The target is the bacterial nitrogen regulatory protein P-II: MIKIEAIVRTSRFEAVKDALTQIGIQGITVSEVKGCGKQKGAVEHYRGSEYEIILHPKVKIEIVTVKDNMDKIIAAIEYGARTGEIGDGKIFVSEIIEAVQVRTGQRGVGVL

The starting binder is a nanobody (VHH): EVQLVESGGGLVQAGGSLRLSCVASGITLGNGMMAWYRQPPGNERDWVATILGTRTDYADSVKGRFTVSRDNAKNTLYLQMNSLEPEDTATYYCWDVINDIWGQGTLVTVSS

Backbone model:
Amino acid sequence: MIKIEAIVRTSRFEAVKDALTQIGIQGITVSEVKGCGKQKGAVEHYRGSEYEIILHPKVKIEIVTVKDNMDKIIAAIEYGARTGEIGDGKIFVSEIIEAVQVRTGQRGVGVL
Amino acid sequence: EVQLVESGGGLVQAGGSLRLSCVASGITLGNGMMAWYRQPPGNERDWVATILGTRTDYADSVKGRFTVSRDNAKNTLYLQMNSLEPEDTATYYCWDVINDIWGQGTLVTVSS
């Protein structure tokens, strides 16, 4: 089992959601987040402070699924989120050792 | 039996053009997500282009030179490659993203 976490532009979320639907992925969790990437000097000139880090609104998409879905989910997120500009986001994949359905206590991939 | 078979590769001079074909059998490509990848000698597979429905997306290195299209009557995905450079030398693969099926690849060699 894997967890796929994507941080993408808020403006690209609907395109990512549509692409995931087209490949048959529907169990997603979405949260509104703020983040920053590498910034070339932009921090020091906003409000006159070089110590201020500017955070941008982003959307975090989380999908827990079987490993066989990894490549198609990554392809769908890239397709939906890509603009070609700095700040398009990142995709992280981590291993999930266990999934538990709270209602039943059932375990494993079958609860997904 | 489900298969994707690429063809149209070969040796071409820099500045030349090639059209690659990916013929599907045992499945209907329809409007589903399809992609082209390439593997330069001794390197990993790199993304080239994606099509979903009528919308296309391209890697920066090929944008403006390559065009992906499909002909549903022939159940075929195409990659038109123009203004070829030696750095385009690779084995080119098509991928049916939904069904997770790869073709066997077709070799493109661009000589200077």
């Amino acid at each position: 089992m894997i967890k796929i976490e994507a941080i993408v532009r808020t403006s690209r979320f609907e395109a990512v959601k549509d692409a995931l639907t087209q490949i048959g992925i529907q169990g997603i969790t979405v949260s509104e987040v703020k983040g920053c990437g590498k910034q070339k000097g932009a921090v020091e000139h906003y409000r006159g402070s070089e110590y201020e880090i500017i955070l941008h609104p982003k959307v975090k998409i989380e999908i827990v699924t079987v490993k066989d879905n990894m490549d198609k989910i990554i392809a769908a997120i890239e397709y939906g989120a890509r603009t070609g500009e700095i700040g398009d986001g990142k995709i992280f994949v981590s291993e999930i050792i266990e999934a538990v359905q709270v209602r039943t206590g059932q375990r494993g991939v079958g609860v997904l | 039996e489900v298969q994707l078979v690429e063809s149209g590769g070969g040796l071409v001079q820099a500045g030349g053009s090639l059209r690659l074909s990916c013929v599907a059998s045992g499945i209907t490509l329809g409007n589903g997500m399809m992609a082209w990848y390439r593997q330069p000698p001794g390197n990993e597979r790199d993304w080239v282009a994606t099509i979903l429905g009528t919308r296309t997306d391209y890697a920066d290195s090929v944008k403006g030179r390559f065009t992906v299209s499909r002909d549903n009557a022939k159940n075929t995905l195409y990659l038109q490659m123009n203004s070829l450079e030696p750095e385009d030398t690779a084995t080119y693969y098509c991928w049916d993203v939904i069904n997770d099926i790869w073709g066997q690849g077709t070799l493109v060699t661009v000589s200077s």

The site is a mostly helical surface of P-II. The binder's Met33 (CDR1) and Thr50, Leu52, Arg55 and Asp57 (CDR2) gather around target Tyr79, while Asp57 and framework Trp47 meet target Arg82 in a loop. In CDR3, Trp95, Val97 and Ile98 cover target Ile23, Asp71, Lys72 and Ala75. Numbering is sequential along each chain and follows no antibody scheme.

All binding effects here are estimated from computed structures, and none has been tested in an experiment. Each candidate is made from the running best and compared with it.

The first candidate is M33P in CDR1, which is predicted to be very harmful. Met33 lies against target Ala76 and Tyr79, and with proline the binder can no longer be placed reliably. Proline has little reach and constrains the backbone, and either could be responsible.

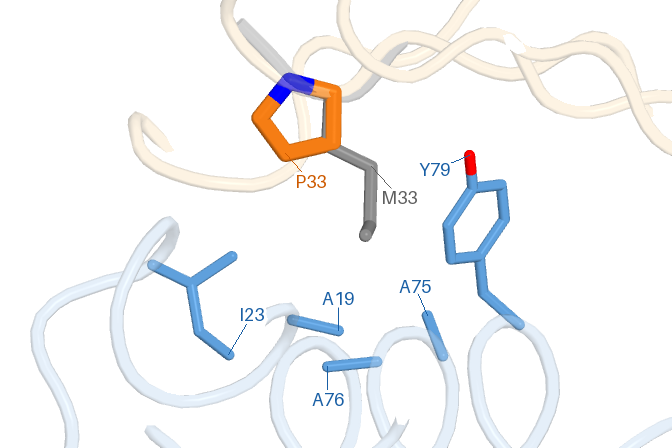
M33P is overlaid on the earlier pose, with the old side chain in gray, the new one in orange, and target Ala19, Ile23, Ala75, Ala76 and Tyr79 in blue. Only one of the repeated predictions is pictured each time, with dashes for its possible hydrogen bonds; the text follows the consensus of the predictions, so the two can differ.

With I98K in CDR3, predicted affinity rises sharply, and this becomes the running best. Lysine keeps the isoleucine's contact with target Ile23 and adds a backbone hydrogen bond to target Lys72, while binder Met33 now reaches target Ala19. Lysine may suit a partly exposed position, where its carbon chain can cover a hydrophobic neighbor while its charged tip stays in water.

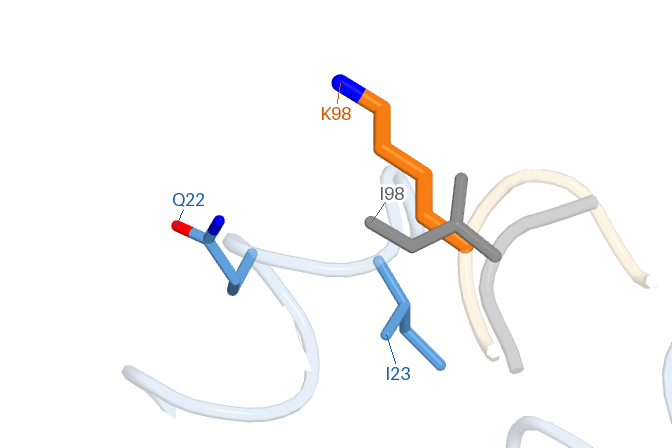
I98K is shown beside target Gln22 and Ile23.

Next is D57N+D100G, and the predicted effect is strongly negative. Asn57 still touches target Tyr79 but cannot keep the salt bridge to target Arg82. In CDR3, Gly100 gives up a marginal contact with target Asp68. Binder Arg55 also loses its packing against target Tyr79 and its proximity to target Arg12. The missing salt bridge is a plausible cause, although the mutations are not tested separately.

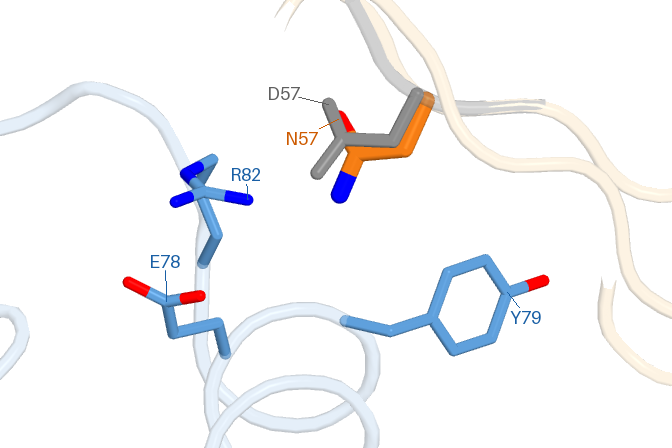
D57N is shown with target Glu78, Tyr79 and Arg82.

D100I leaves predicted binding essentially unchanged. An aspartate that only grazes target Asp68 becomes an isoleucine resting against target Lys72. The new contact brings no clear benefit, so the running best keeps Asp100.

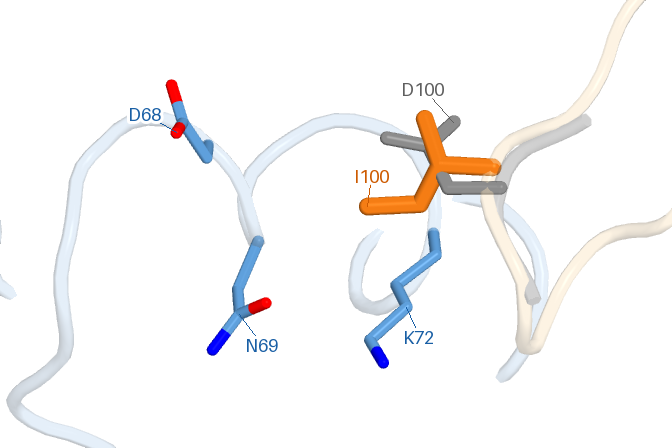
D100I appears with target Asp68, Asn69 and Lys72.

With K98W, predicted affinity falls steeply. Tryptophan spreads over target Gln22, Ile23 and Gly24, but the backbone hydrogen bond to target Lys72 disappears. The bulky ring may shift CDR3 out of position, in which case the broader contact does not make up for the disturbance.

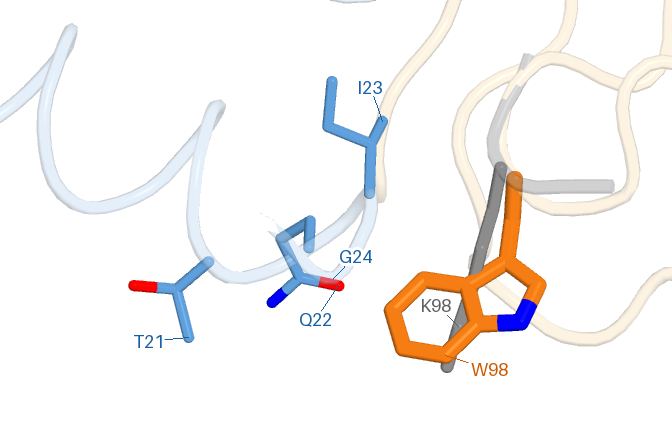
K98W is drawn against target Thr21, Gln22, Ile23 and Gly24.

G32R+L52M is predicted to be helpful, and both mutations enter the running best. In CDR1, Arg32 brushes target Gln22 where glycine has no lasting contact, and neighboring binder Asn31 gains a backbone hydrogen bond to the same glutamine. In CDR2, Met52 keeps the leucine's contacts with target Ala19, Gln22 and Tyr79 and adds a backbone hydrogen bond to that tyrosine. Flexible methionine may let the loop settle better, but neither mutation can be credited alone.

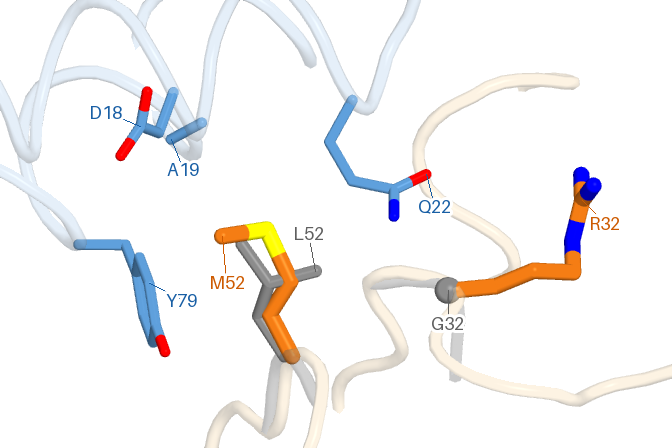
G32R+L52M is shown with target Asp18, Ala19, Gln22 and Tyr79.

L29I in CDR1 is predicted to be harmless, with no real gain. Neither side chain makes a persistent contact with the target, which fits the neutral result. Leu29 stays.

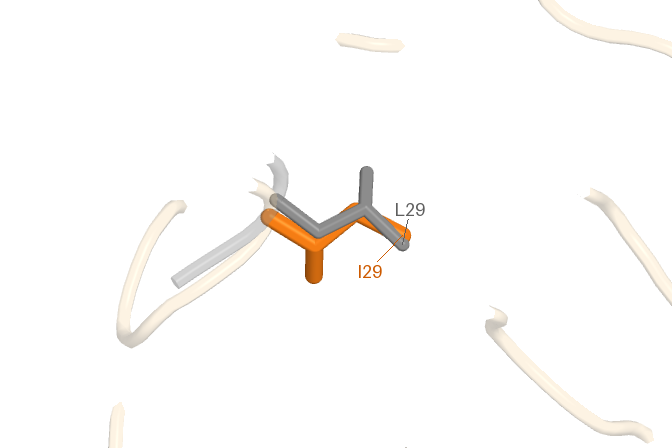
L29I is shown with no target residue near enough to draw.

With T56A in CDR2, predicted binding is improved, and the mutation is carried forward. Neither threonine nor alanine has a steady contact with the target, so the effect is presumably indirect, perhaps through loop shape. Elsewhere in the binder, Met33 gains a backbone hydrogen bond to target Gln22 and Arg55 gains a hydrogen bond to target Tyr79, while Asp57 stops packing against that tyrosine.

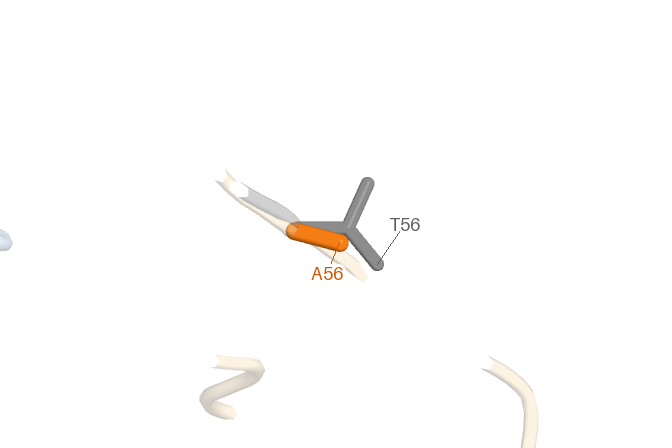
T56A appears alone, as no target residue lies close enough to include.

The predicted effect of V97Q in CDR3 is strongly negative. In the running best, Val97 sits against target Ile23 and Lys72, whereas the glutamine candidate has no dependable bound arrangement. A longer, polar side chain probably fits poorly into a space that suits a compact hydrophobic one.

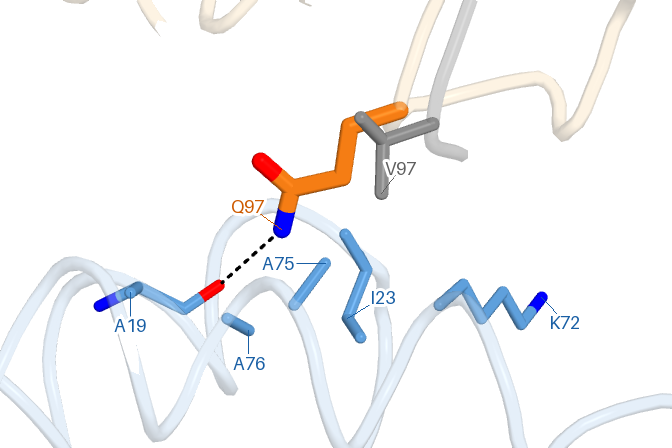
V97Q is shown among target Ala19, Ile23, Lys72, Ala75 and Ala76.

For M33L, predicted binding is about unchanged, and Met33 is retained. Leucine still covers target Ile23, Ala76 and Tyr79, though it misses target Ala19, and the backbone hydrogen bonds from binder positions 31 and 33 to target Gln22 are lost. This suggests that hydrophobic filling matters more here than those bonds do.

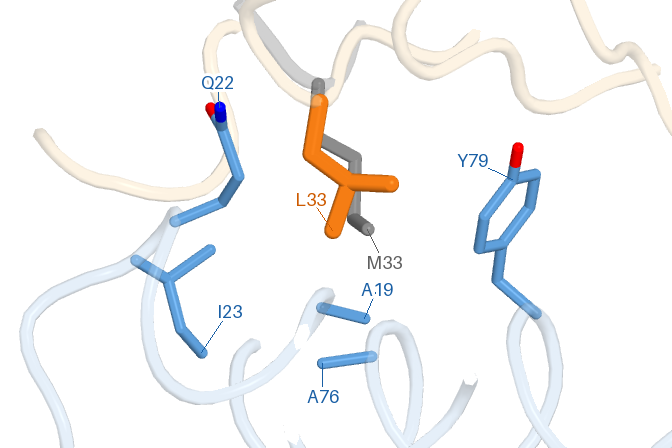
M33L is drawn with target Ala19, Gln22, Ile23, Ala76 and Tyr79.

M33E+K98I is predicted to be very harmful. The complex is too uncertain for new contacts to be read. Glutamate brings a charge to the largely nonpolar patch that Met33 covers, and isoleucine at binder position 98 undoes the earlier favorable mutation. Both could contribute, in unknown proportions.

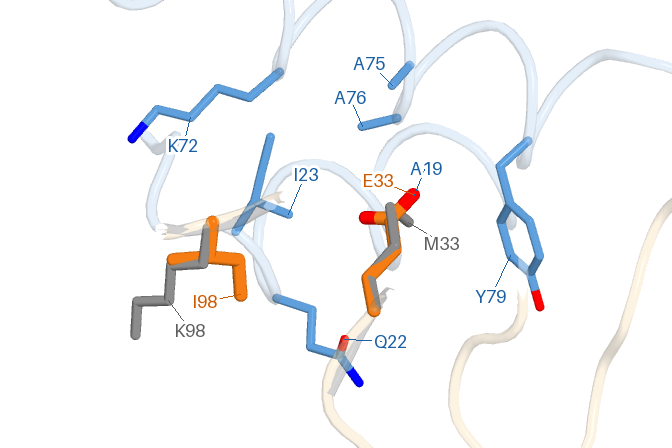
M33E+K98I is overlaid on the earlier pose with target Ala19, Gln22, Ile23, Lys72, Ala75, Ala76 and Tyr79.

With M52F+V97T, predicted binding is greatly reduced, and no convincing complex emerges. Met52 fits among target Asp18, Ala19, Gln22 and Tyr79, where a rigid ring may be too bulky. Threonine has nearly the shape of Val97 but brings a hydroxyl to the contact with target Ile23 and Lys72. This pair cannot tell us which explanation applies.

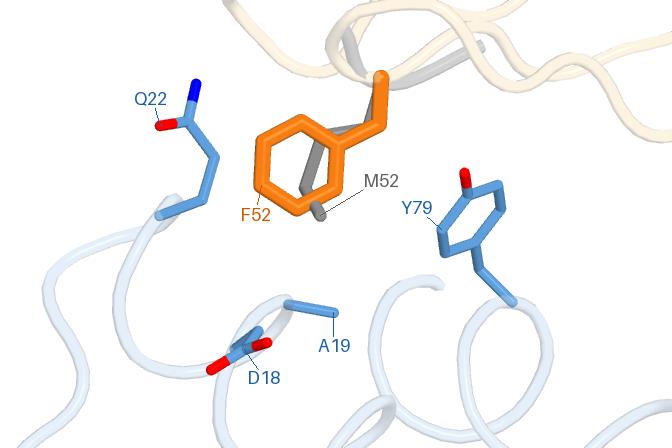
M52F appears beside target Asp18, Ala19, Gln22 and Tyr79.

V97G makes predicted affinity fall sharply. Without a side chain, the position loses target Ile23 and only skims target Lys72. Binder Met33 trades target Ala19 and Tyr79 for target Ala75, and binder Arg55 loses a hydrogen bond to the tyrosine. Valine therefore seems both to fill space and to help hold the other loops in register.

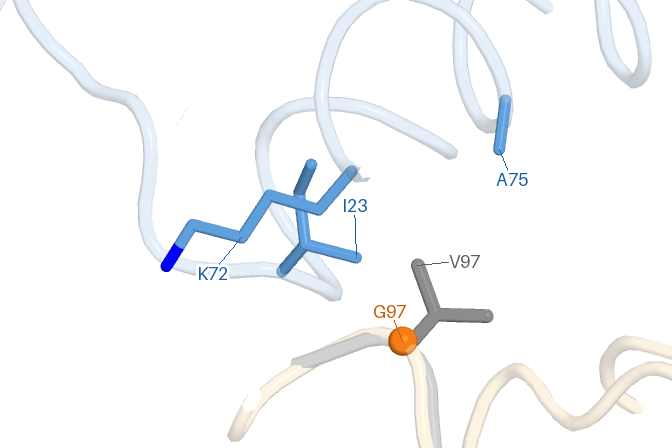
V97G is shown with target Ile23, Lys72 and Ala75.

For R32S+D57V, the predicted effect is strongly negative. Ser32 touches target Gln22 as lightly as arginine does, while Val57 exchanges the salt bridge to target Arg82 for packing against target Tyr79. That target arginine picks up a backbone hydrogen bond from binder Tyr58 and a salt bridge from binder Asp60, and binder Arg55 loses a hydrogen bond to target Tyr79. As with D57N+D100G, the loss of Asp57 is the likely problem, though a second mutation again clouds the comparison.

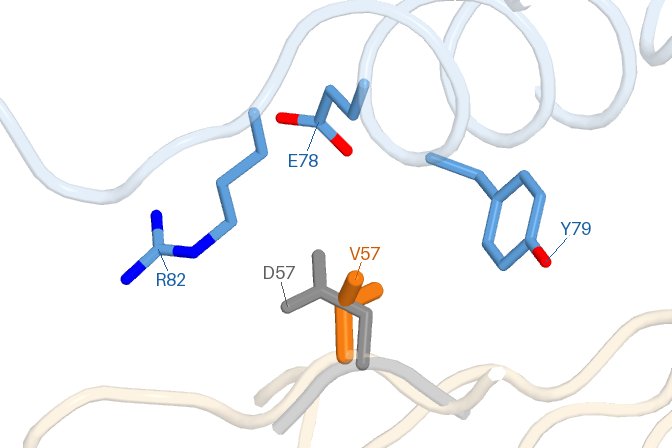
D57V is drawn next to target Glu78, Tyr79 and Arg82.

T50S in CDR2 is predicted to be harmless but offers no advantage, so Thr50 remains. Serine makes only faint contact with target Tyr79, which threonine packs against, and binder Arg55 loses a hydrogen bond to the same residue. Neither the threonine's methyl group nor that bond appears essential.

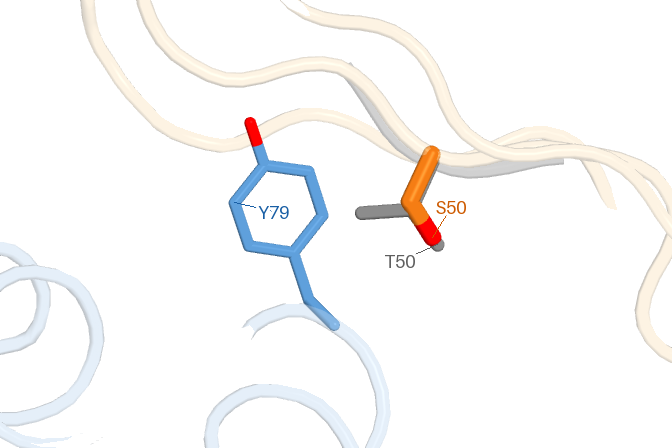
T50S is shown beside target Tyr79.

With K98F, predicted binding is reduced. Phenylalanine keeps the contact with target Ile23 and the backbone hydrogen bond to target Lys72, and it also reaches target Gly24. Binder Asp57 regains contact with target Tyr79, but binder Asn31 and Met33 lose their backbone hydrogen bonds to target Gln22. M33L loses those same bonds at no clear cost, so the contacts do not fully explain this result.

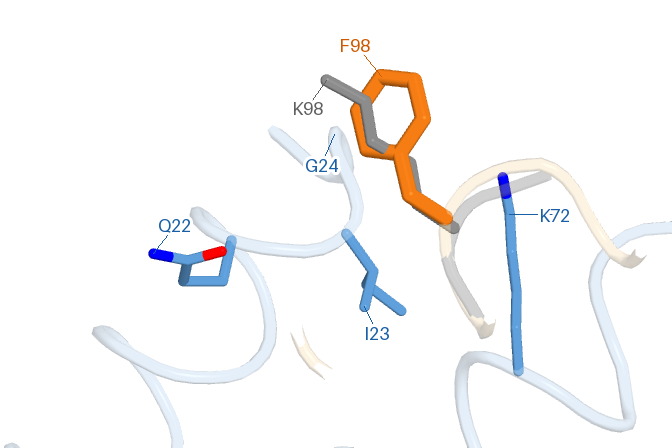
K98F appears with target Gln22, Ile23, Gly24 and Lys72.

M33S is predicted to be very harmful, and the binder's placement becomes uncertain. Small, polar serine probably cannot span target Ala19, Ile23, Ala76 and Tyr79 as methionine does. That fits leucine being tolerated at this position while proline is not.

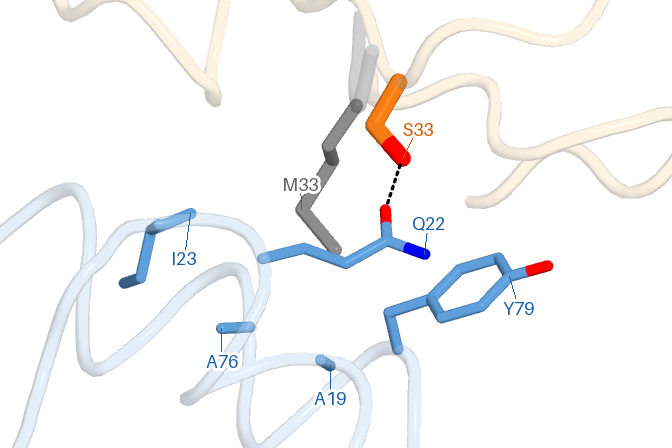
M33S is shown among target Ala19, Gln22, Ile23, Ala76 and Tyr79.

The best design overall carries G32R+L52M+T56A+I98K. Its interface is modeled with confidence, and its predicted binding is greatly improved over the start. Its sequence is: EVQLVESGGGLVQAGGSLRLSCVASGITLGNRMMAWYRQPPGNERDWVATIMGTRADYADSVKGRFTVSRDNAKNTLYLQMNSLEPEDTATYYCWDVKNDIWGQGTLVTVSS

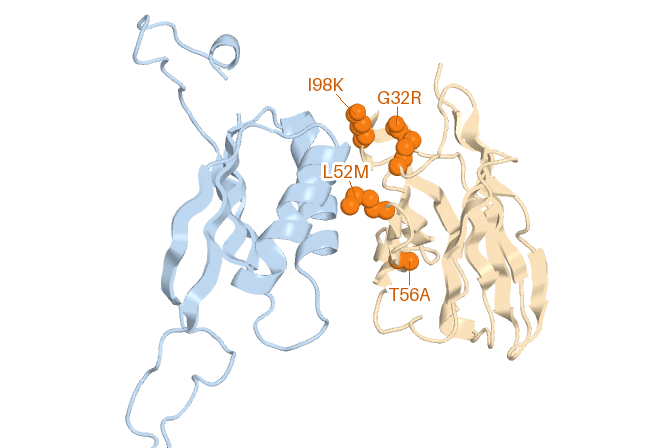
The final complex is shown with the target in pale blue, the binder in pale orange, and the side chains that differ from the start as orange spheres.

For this target, the predictions favor aliphatic side chains of fitting size over the patch around target Ile23, Ala76 and Tyr79. That means methionine or leucine at binder position 33 and valine at 97. At binder position 98 they favor lysine, with its backbone hydrogen bond to target Lys72, over isoleucine, phenylalanine or tryptophan. They also favor binder Asp57 opposite target Arg82, and binder Met52 together with Arg32, although that evidence comes from paired mutations. Alanine at binder position 56 appears to help indirectly. The binder's Trp47, Arg55 and Trp95 contribute contacts too, but no alternatives are tested there.

Binder positions 29, 50 and 100 tolerate the single substitutions tried. What the predictions disfavor is proline or serine at 33, glycine or glutamine at 97, an aromatic ring at 98 and, probably, losing the negative charge at 57.